Q: What surface does this nanobody cover on its target, a tRNA-binding domain-containing protein? Residues are numbered sequentially along each chain shown, not by an antibody scheme.

Target: MIFAYNKAHVGDTLMVIIADDKGTENSVIRKGNVAQVKDESGQIVAWNFFHLSDHLVIEGNGQVEVTKEQLAELNRLIKEAGFTETLVEDNEPKIVVGYVKTCVPHPDSDHLSITETQVSDSETLQIVCGAPNIEAGQKVVVAKPGAMMPDGMMIWPGTLRGVESFGMICSAKELQLPNAPEKKGILVLPADAVIGEDFLKTRSV

Starting nanobody: QLQLVESGGGLVQAGGSMRLSCAASRNIVDYSMGWHRQAPGKQRELVAKINRFIADYADSVKGRFTISRDNTKNTVYLQMNSLKVEDTAVYYCAARNLHEDETYWGQGTQVTVSS

Structure prediction before any mutation:
């Protein structure tokens, strides 16, 4: 679950992004200043809170952090508008240190690789990667499904030449790190990087 | 096809302000919108861009220019403050959908900054 707010550039609307709409036609139910967005299956994929500055003070130019108290206020607004759903606190990091366990050539590409990349003690993701320097045994930065990249791109499961991919292995340029190399390639971390750690919060420059 | 029409250009003294507008012929919510400029004898360069969530700027205009969007009016704005002679150019509105490789361009509006 990602919160996005950008009053100065986009408008006074807090956007809550819950799930991928998979390019399907969405249905929107608006009650006053609260809008619920569902996909064709009836899954809630987003919420919009209009005129947010009347209720909360949030600063941001993209992705924002929401406190427990602010989340409680959002849930009050949902209920006051007449919806029955509740936003549940989600502290799971979406941009994390990963470990490339296996890396094999993609059958239908000269430059894609299929990886099994560990992102926690209990979770391994299949990720298709086009970087020339990808190989098994690397510590890397993984944007998991539901991550927002620094440029505002959302990461969702997809298909690359017939093979499913459940995330992205990031370059220094995509992460907007200082002194990012001009040469194409993923960011390779030191071997002592801890799998599953929040890269953006624990990063030392 | 998406049509883009720029307005608000003209002559302004250095240190002045100007606001450009870009009206789109249809809904722009899912578009990455941008302002580009081309000075005489130079290549077209990105000035600012904005998607649903994030605005971003060229280093030369940070702190002076502000891009914004009003999706209810299908319009994107460029507020230009503290204008310099070097900002003199034709300013173009651009739009790009993530599902298409095409970039849609407006006709451009002239901005001239006099010393």
């Amino acid at each position: 679950m990602i919160f996005a707010y950008n009053k100065a550039h986009v408008g006074d609307t807090l956007m809550v992004i819950i799930a991928d709409d998979k390019g399907t036609e969405n249905s929107v139910i608006r009650k006053g200043n609260v809008a619920q967005v569902k996909d064709e299956s009836g899954q809630i994929v987003a919420w919009n809170f209009f005129h947010l500055s009347d209720h909360l003070v949030i600063e941001g130019n993209g992705q924002v952090e929401v406190t427990k108290e602010q989340l409680a206020e959002l849930n009050r607004l949902i209920k006051e508008a007449g919806f029955t759903e509740t936003l549940v606190e989600d502290n799971e990091p979406k941009i994390v240190v990963g470990y490339v366990k296996t890396c094999v050539p993609h059958p239908d590409s000269d430059h894609l690789s299929i990886t099994e990349t560990q992102v926690s003690d209990s979770e391994t993701l299949q990720i298709v990667c086009g970087a020339p320097n990808i190989e098994a045994g690397q510590k890397v930065v993984v944007a998991k499904p539901g991550a927002m990249m620094p440029d505002g791109m959302m990461i969702w499961p997809g298909t690359l030449r017939g093979v499913e991919s459940f995330g992205m292995i990031c370059s220094a340029k995509e992460l907007q790190l200082p002194n990012a190399p001009e040469k194409k390639g993923i960011l390779v971390l030191p071997a002592d990087a801890v799998i599953g750690e929040d890269f953006l919060k624990t990063r030392s420059v | 096809q998406l049509q883009l029409v720029e307005s608000g250009g003209g002559l302004v003294q250095a240190g002045g302000s100007m606001r450009l507008s870009c009206a789109a012929s249809r809904n722009i919510v899912d578009y990455s919108m941008g302002w580009h400029r081309q000075a005489p004898g130079k290549q077209r360069e990105l000035v600012a861009k904005i998607n649903r969530f994030i605005a971003d700027y060229a280093d030369s205009v940070k702190g002076r220019f502000t891009i914004s969007r009003d999706n209810t009016k299908n319009t994107v704005y460029l507020q230009m403050n503290s204008l310099k002679v070097e900002d003199t150019a034709v300013y173009y509105c651009a739009a790009r959908n993530l599902h298409e490789d095409e970039t849609y361009w407006g006709q451009g509006t002239q901005v001239t900054v006099s010393s």

A: It covers a hydrophobic patch of strands and the neighbouring loops, mostly with CDR2. Binder F53 rests on target A4, M15, I17 and M148, while binder N51 and I54 meet the loop around target D151. Binder I50, A55, Y57, S68 and R69 gather around target H9. All structures and outcomes here are computed rather than measured.

Q: What is the expected effect of the binder mutation D30R, in CDR1?

A: It is expected to enhance binding. D30 has no lasting contact, whereas arginine forms a salt bridge with target D21 and hydrogen bonds to the backbone of G23 and T24, probably adding an anchor. This variant becomes the baseline, the best design so far, on which the next is built.

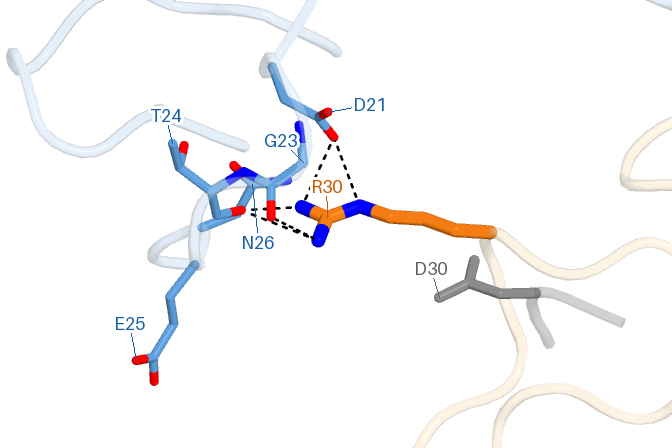
D30R, with the old side chain gray, the new one orange, and target residues including D21, G23 and T24 blue. These views use one predicted model apiece and draw its polar contacts as dashes; the text counts only contacts that most of the models share.

Q: Does R52Q, in CDR2, retain, exceed or fall short of the baseline's binding?

A: It is predicted to fall far short. R52 only grazes target V10, M15 and I17, yet the glutamine variant has no reliable placement. Those light contacts don't explain so large a loss.

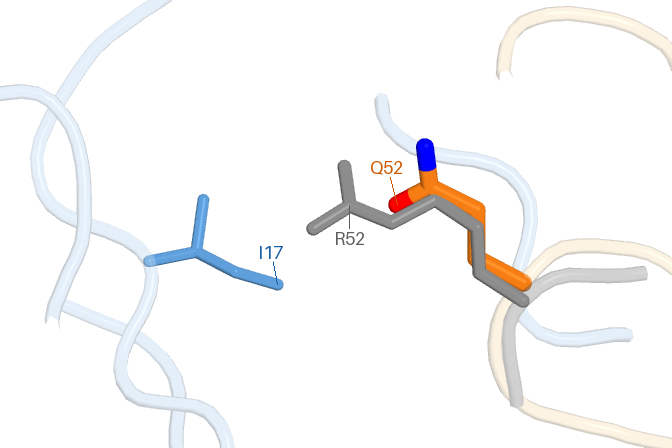
R52Q beside target I17.

Q: Is R30T harmful or helpful to the complex?

A: Very harmful, by prediction, leaving no trustworthy pose. Threonine is short and uncharged, so it presumably cannot replace arginine's bridge to target D21.

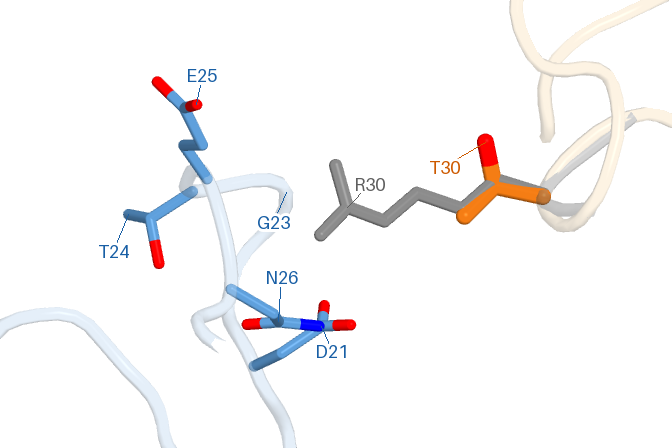
R30T laid onto the earlier design's pose, near target D21, G23 and T24.

Q: What should I expect from I54V, in CDR2?

A: Stronger predicted binding, and it joins the baseline. Valine keeps isoleucine's contacts with target D151 and G152 and touches N61 instead of G62. Being one carbon smaller, it may fit more easily between these loops.

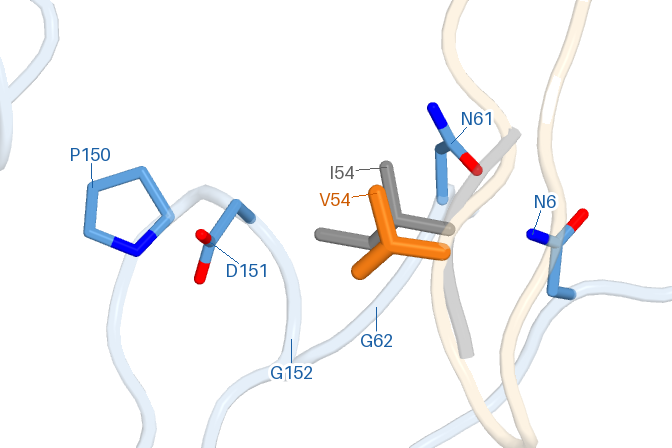
I54V among target N61, G62, D151 and G152.

Q: How does F53V+V54R compare with that baseline?

A: Its modelled binding falls far short, with no dependable pose. It removes the ring from the target's hydrophobic patch and puts a long, charged side chain where valine fits. Either could be responsible.

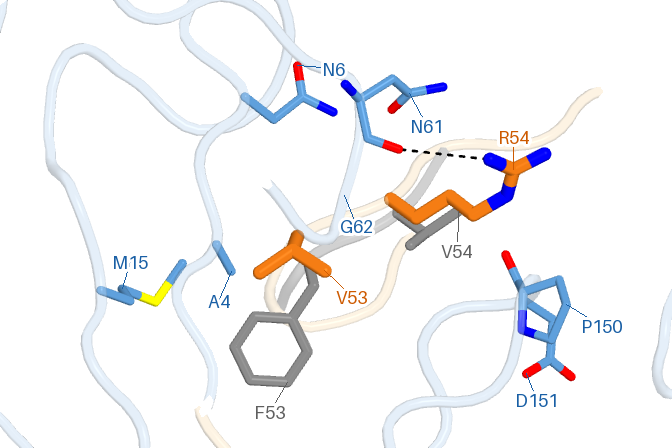
F53V+V54R with target A4, M15, N61 and D151.

Q: Does A55M, in CDR2, help or harm?

A: It is predicted to do great harm. Alanine lies against target H9, and its backbone hydrogen bonds to target N61. With methionine the binder cannot be placed convincingly, which suggests there is little room.

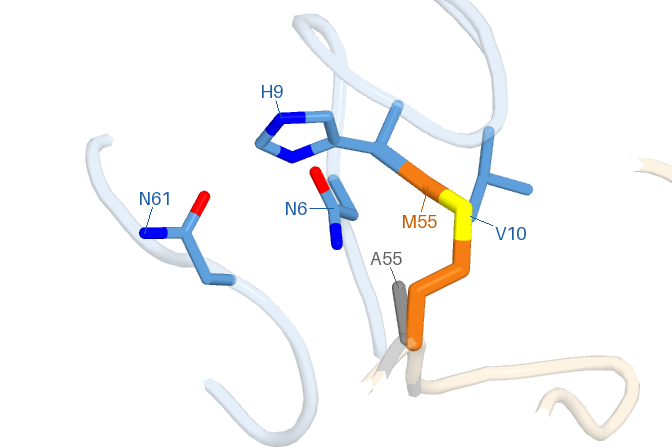
A55M near target N6, H9, V10 and N61.

Q: What is A55L expected to do?

A: Diminish binding sharply. No credible pose emerges, and leucine is probably too bulky for alanine's place between target H9 and N61.

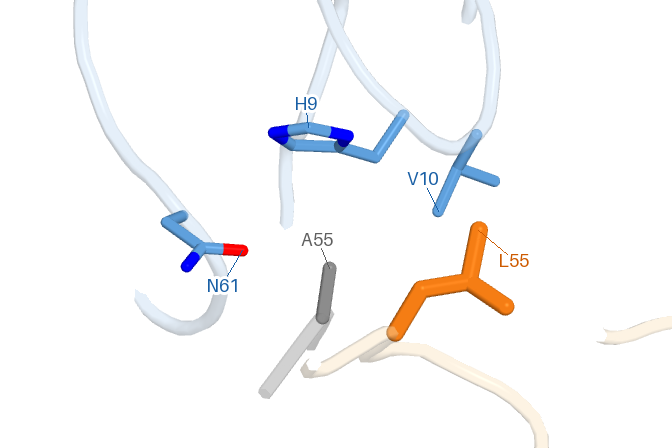
A55L beside target H9, V10 and N61.

Q: Where does F53V+Y57F, both in CDR2, stand against the baseline?

A: It falls short in predicted binding. V53 still touches target A4 and M15 but loses I17, M148 and M154. F57, lacking the hydroxyl, touches target H9 without the hydrogen bond. The pose shifts and binder R30 loses its salt bridge, but neither mutation can be blamed alone.

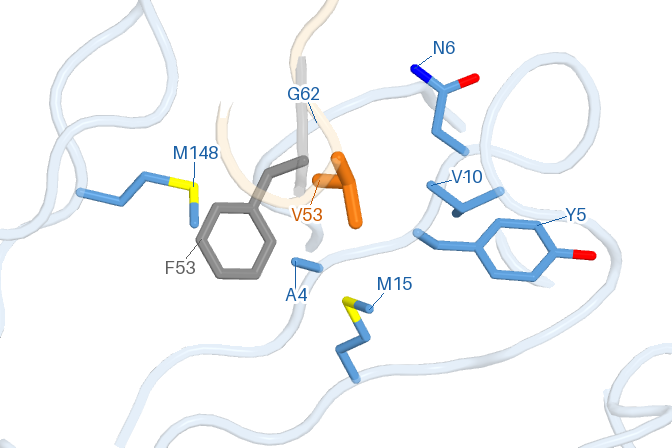
F53V among target A4, Y5, V10, M15 and M148.

Q: Is V54Q helpful or harmful?

A: The prediction is strongly harmful, with the binder's position uncertain. A longer, polar side chain may be unable to copy valine's compact fit against target N61, D151 and G152.

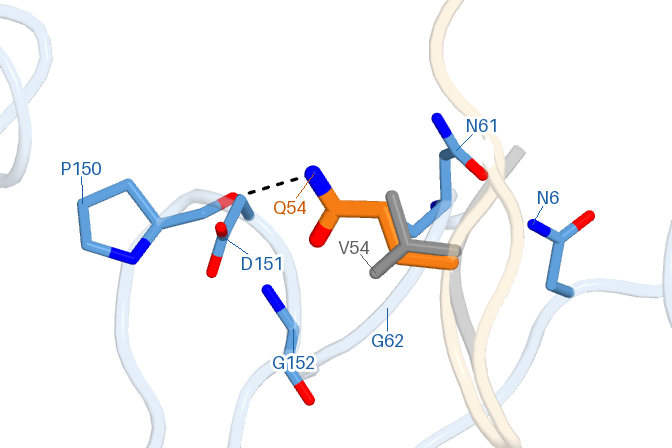
V54Q near target N61, D151 and G152.

Q: How is A55V expected to affect binding?

A: It is expected to weaken it. Valine still touches target H9, but the backbone bond to N61 disappears. Binder R30 also loses its bonds to target G23 and T24 while picking up K22, so the branched side chain may nudge the whole binder.

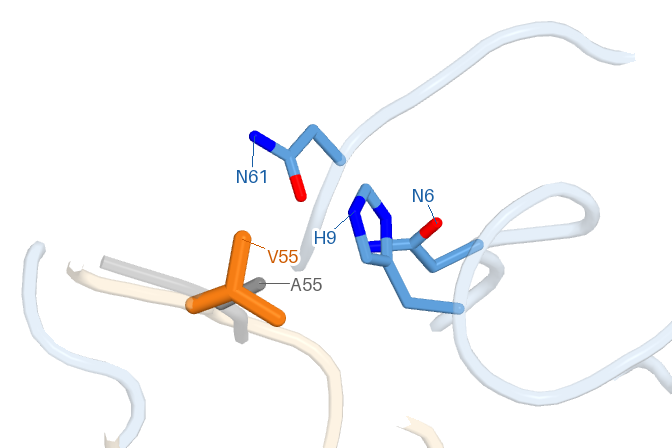
A55V with target N6, H9 and N61.

Q: Does R30N+V54I match, beat or trail the baseline?

A: It trails far behind in the predictions, without a reliable pose. An earlier baseline docks with I54, so suspicion falls mainly on asparagine, which cannot form a salt bridge with target D21.

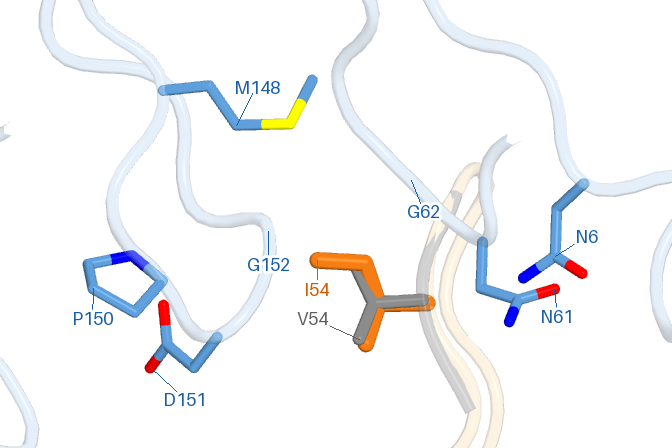
V54I among target N61, G62, D151 and G152.

Q: Does V54R alone help or hurt the complex?

A: It hurts the modelled complex badly, and no clear pose emerges even with F53 present. Although target D151 is acidic, valine's place beside it seems too tight for arginine.

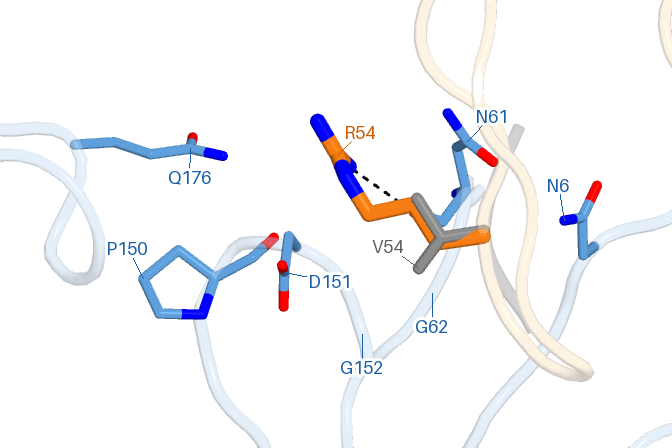
V54R near target N61, D151 and Q176.

Q: What effect is predicted for R30A?

A: Weaker binding. Alanine makes no stable contact, giving up arginine's links to target D21, G23 and T24. The contacts don't explain why it is less damaging than threonine.

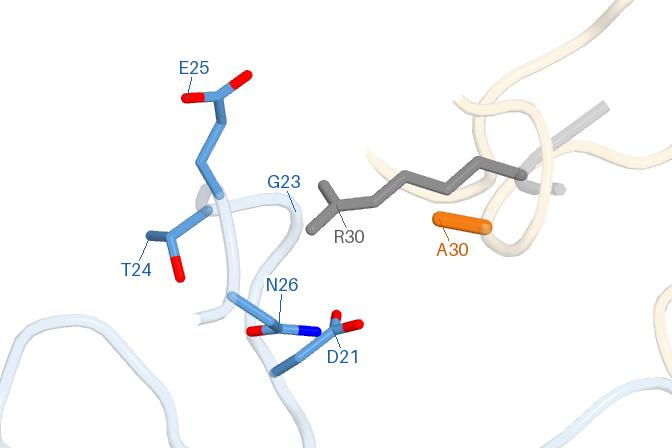
R30A beside target D21, G23 and T24.

Q: Does Y57H retain, exceed or fall short of baseline binding?

A: It is predicted to exceed it by far, and is carried forward. Tyrosine rests on target H9 and hydrogen bonds to it, whereas histidine only brushes it. Binder R30 also loses its bond to target G23, so the contacts leave this gain unexplained.

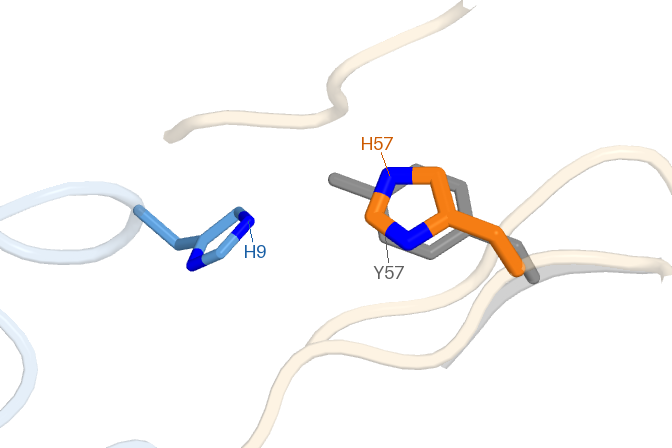
Y57H next to target H9.

Q: Is A55S harmful or helpful?

A: Harmful, as computed. Serine keeps alanine's contacts and adds hydrogen bonds to target N6 and N61. Those bonds may not repay the cost of stripping water from a hydroxyl and fitting it into a cramped site.

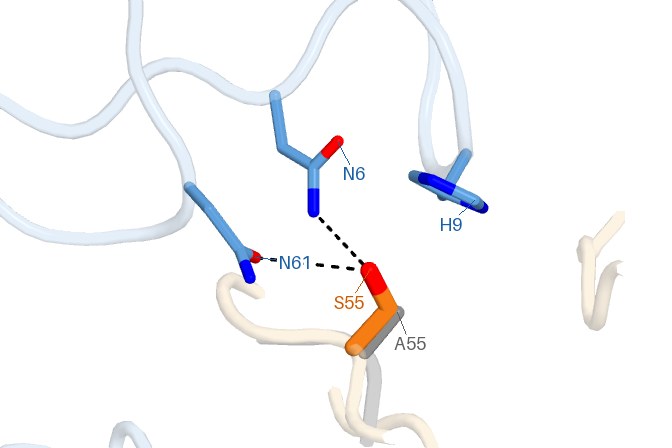
A55S among target N6, H9 and N61.

Q: What is the expected effect of F53Y+D56M, both in CDR2?

A: The pair is expected to enhance binding, and both enter the baseline. Tyrosine keeps the ring's contacts and also touches target M154. M56 leans on target D151, where D56 has no steady partner, and binder N51 gains a bond to the target's G152 backbone. Extra packing or less negative charge near D151 could help, but the credit cannot be divided.

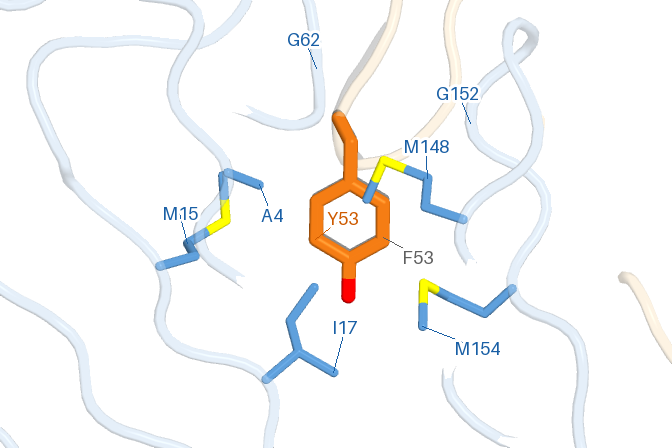
F53Y with target A4, M15, I17, M148 and M154.

Q: How does K49H+A55H, also in CDR2, measure up to the baseline?

A: Its predicted binding falls far short. H49 touches target D151 but loses lysine's salt bridge. H55 adds hydrogen bonds to target N6 and N61, while binder N51 loses hold of target G152. Lost charge pairing and crowding are both plausible causes.

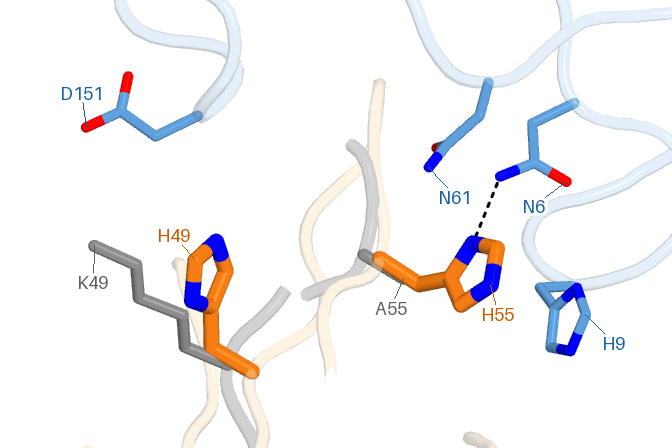
K49H+A55H near target N6, H9, N61 and D151.

Q: Does N51D help or harm the complex?

A: It is modelled as very harmful. Aspartate still touches target G152 but loses the hydrogen bond, and its charge sits near target D151, where repulsion is likely. Binder Y53 also slips off target I17 and M148.

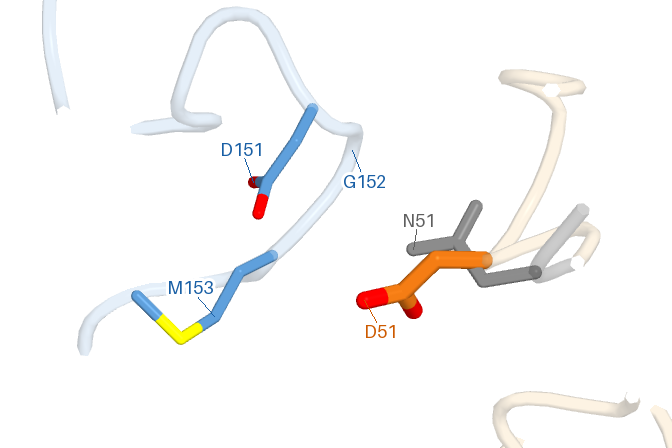
N51D beside target D151, G152 and M153.

Q: Which design ranks best overall?

A: The one carrying D30R+F53Y+I54V+D56M+Y57H. Its predicted binding is far better than the start's, and its interface is modelled with confidence.

Its sequence: QLQLVESGGGLVQAGGSMRLSCAASRNIVRYSMGWHRQAPGKQRELVAKINRYVAMHADSVKGRFTISRDNTKNTVYLQMNSLKVEDTAVYYCAARNLHEDETYWGQGTQVTVSS

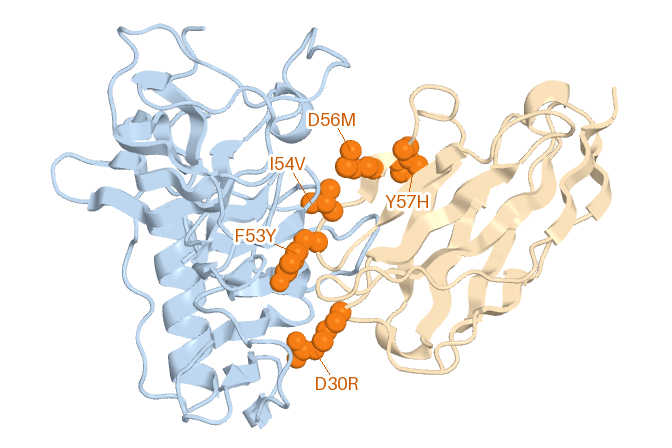
The whole final complex, with the target pale blue, the binder pale orange, and side chains that differ from the start as orange spheres.

Q: What does this target want from a binder?

A: The predictions favor an interface carried by CDR2, with an aromatic ring at binder position 53 on the hydrophobic strands, followed by compact valine at 54 and alanine at 55. Around that core they favor positive charges facing the target's acids: binder R30 and R52 both pair with target D21 in the best design, and K49 with target D151. They also favor neutral N51 against target G152, M56 in combination with Y53, and histidine at 57, though the reason for that histidine is unclear. Binder I50, S68 and the R69 backbone hold target H9, but no variant tests them.

They disfavor removing those positive charges, placing an acid near target D151, using long polar side chains at 54, or going beyond alanine's size at 55, even when that adds hydrogen bonds.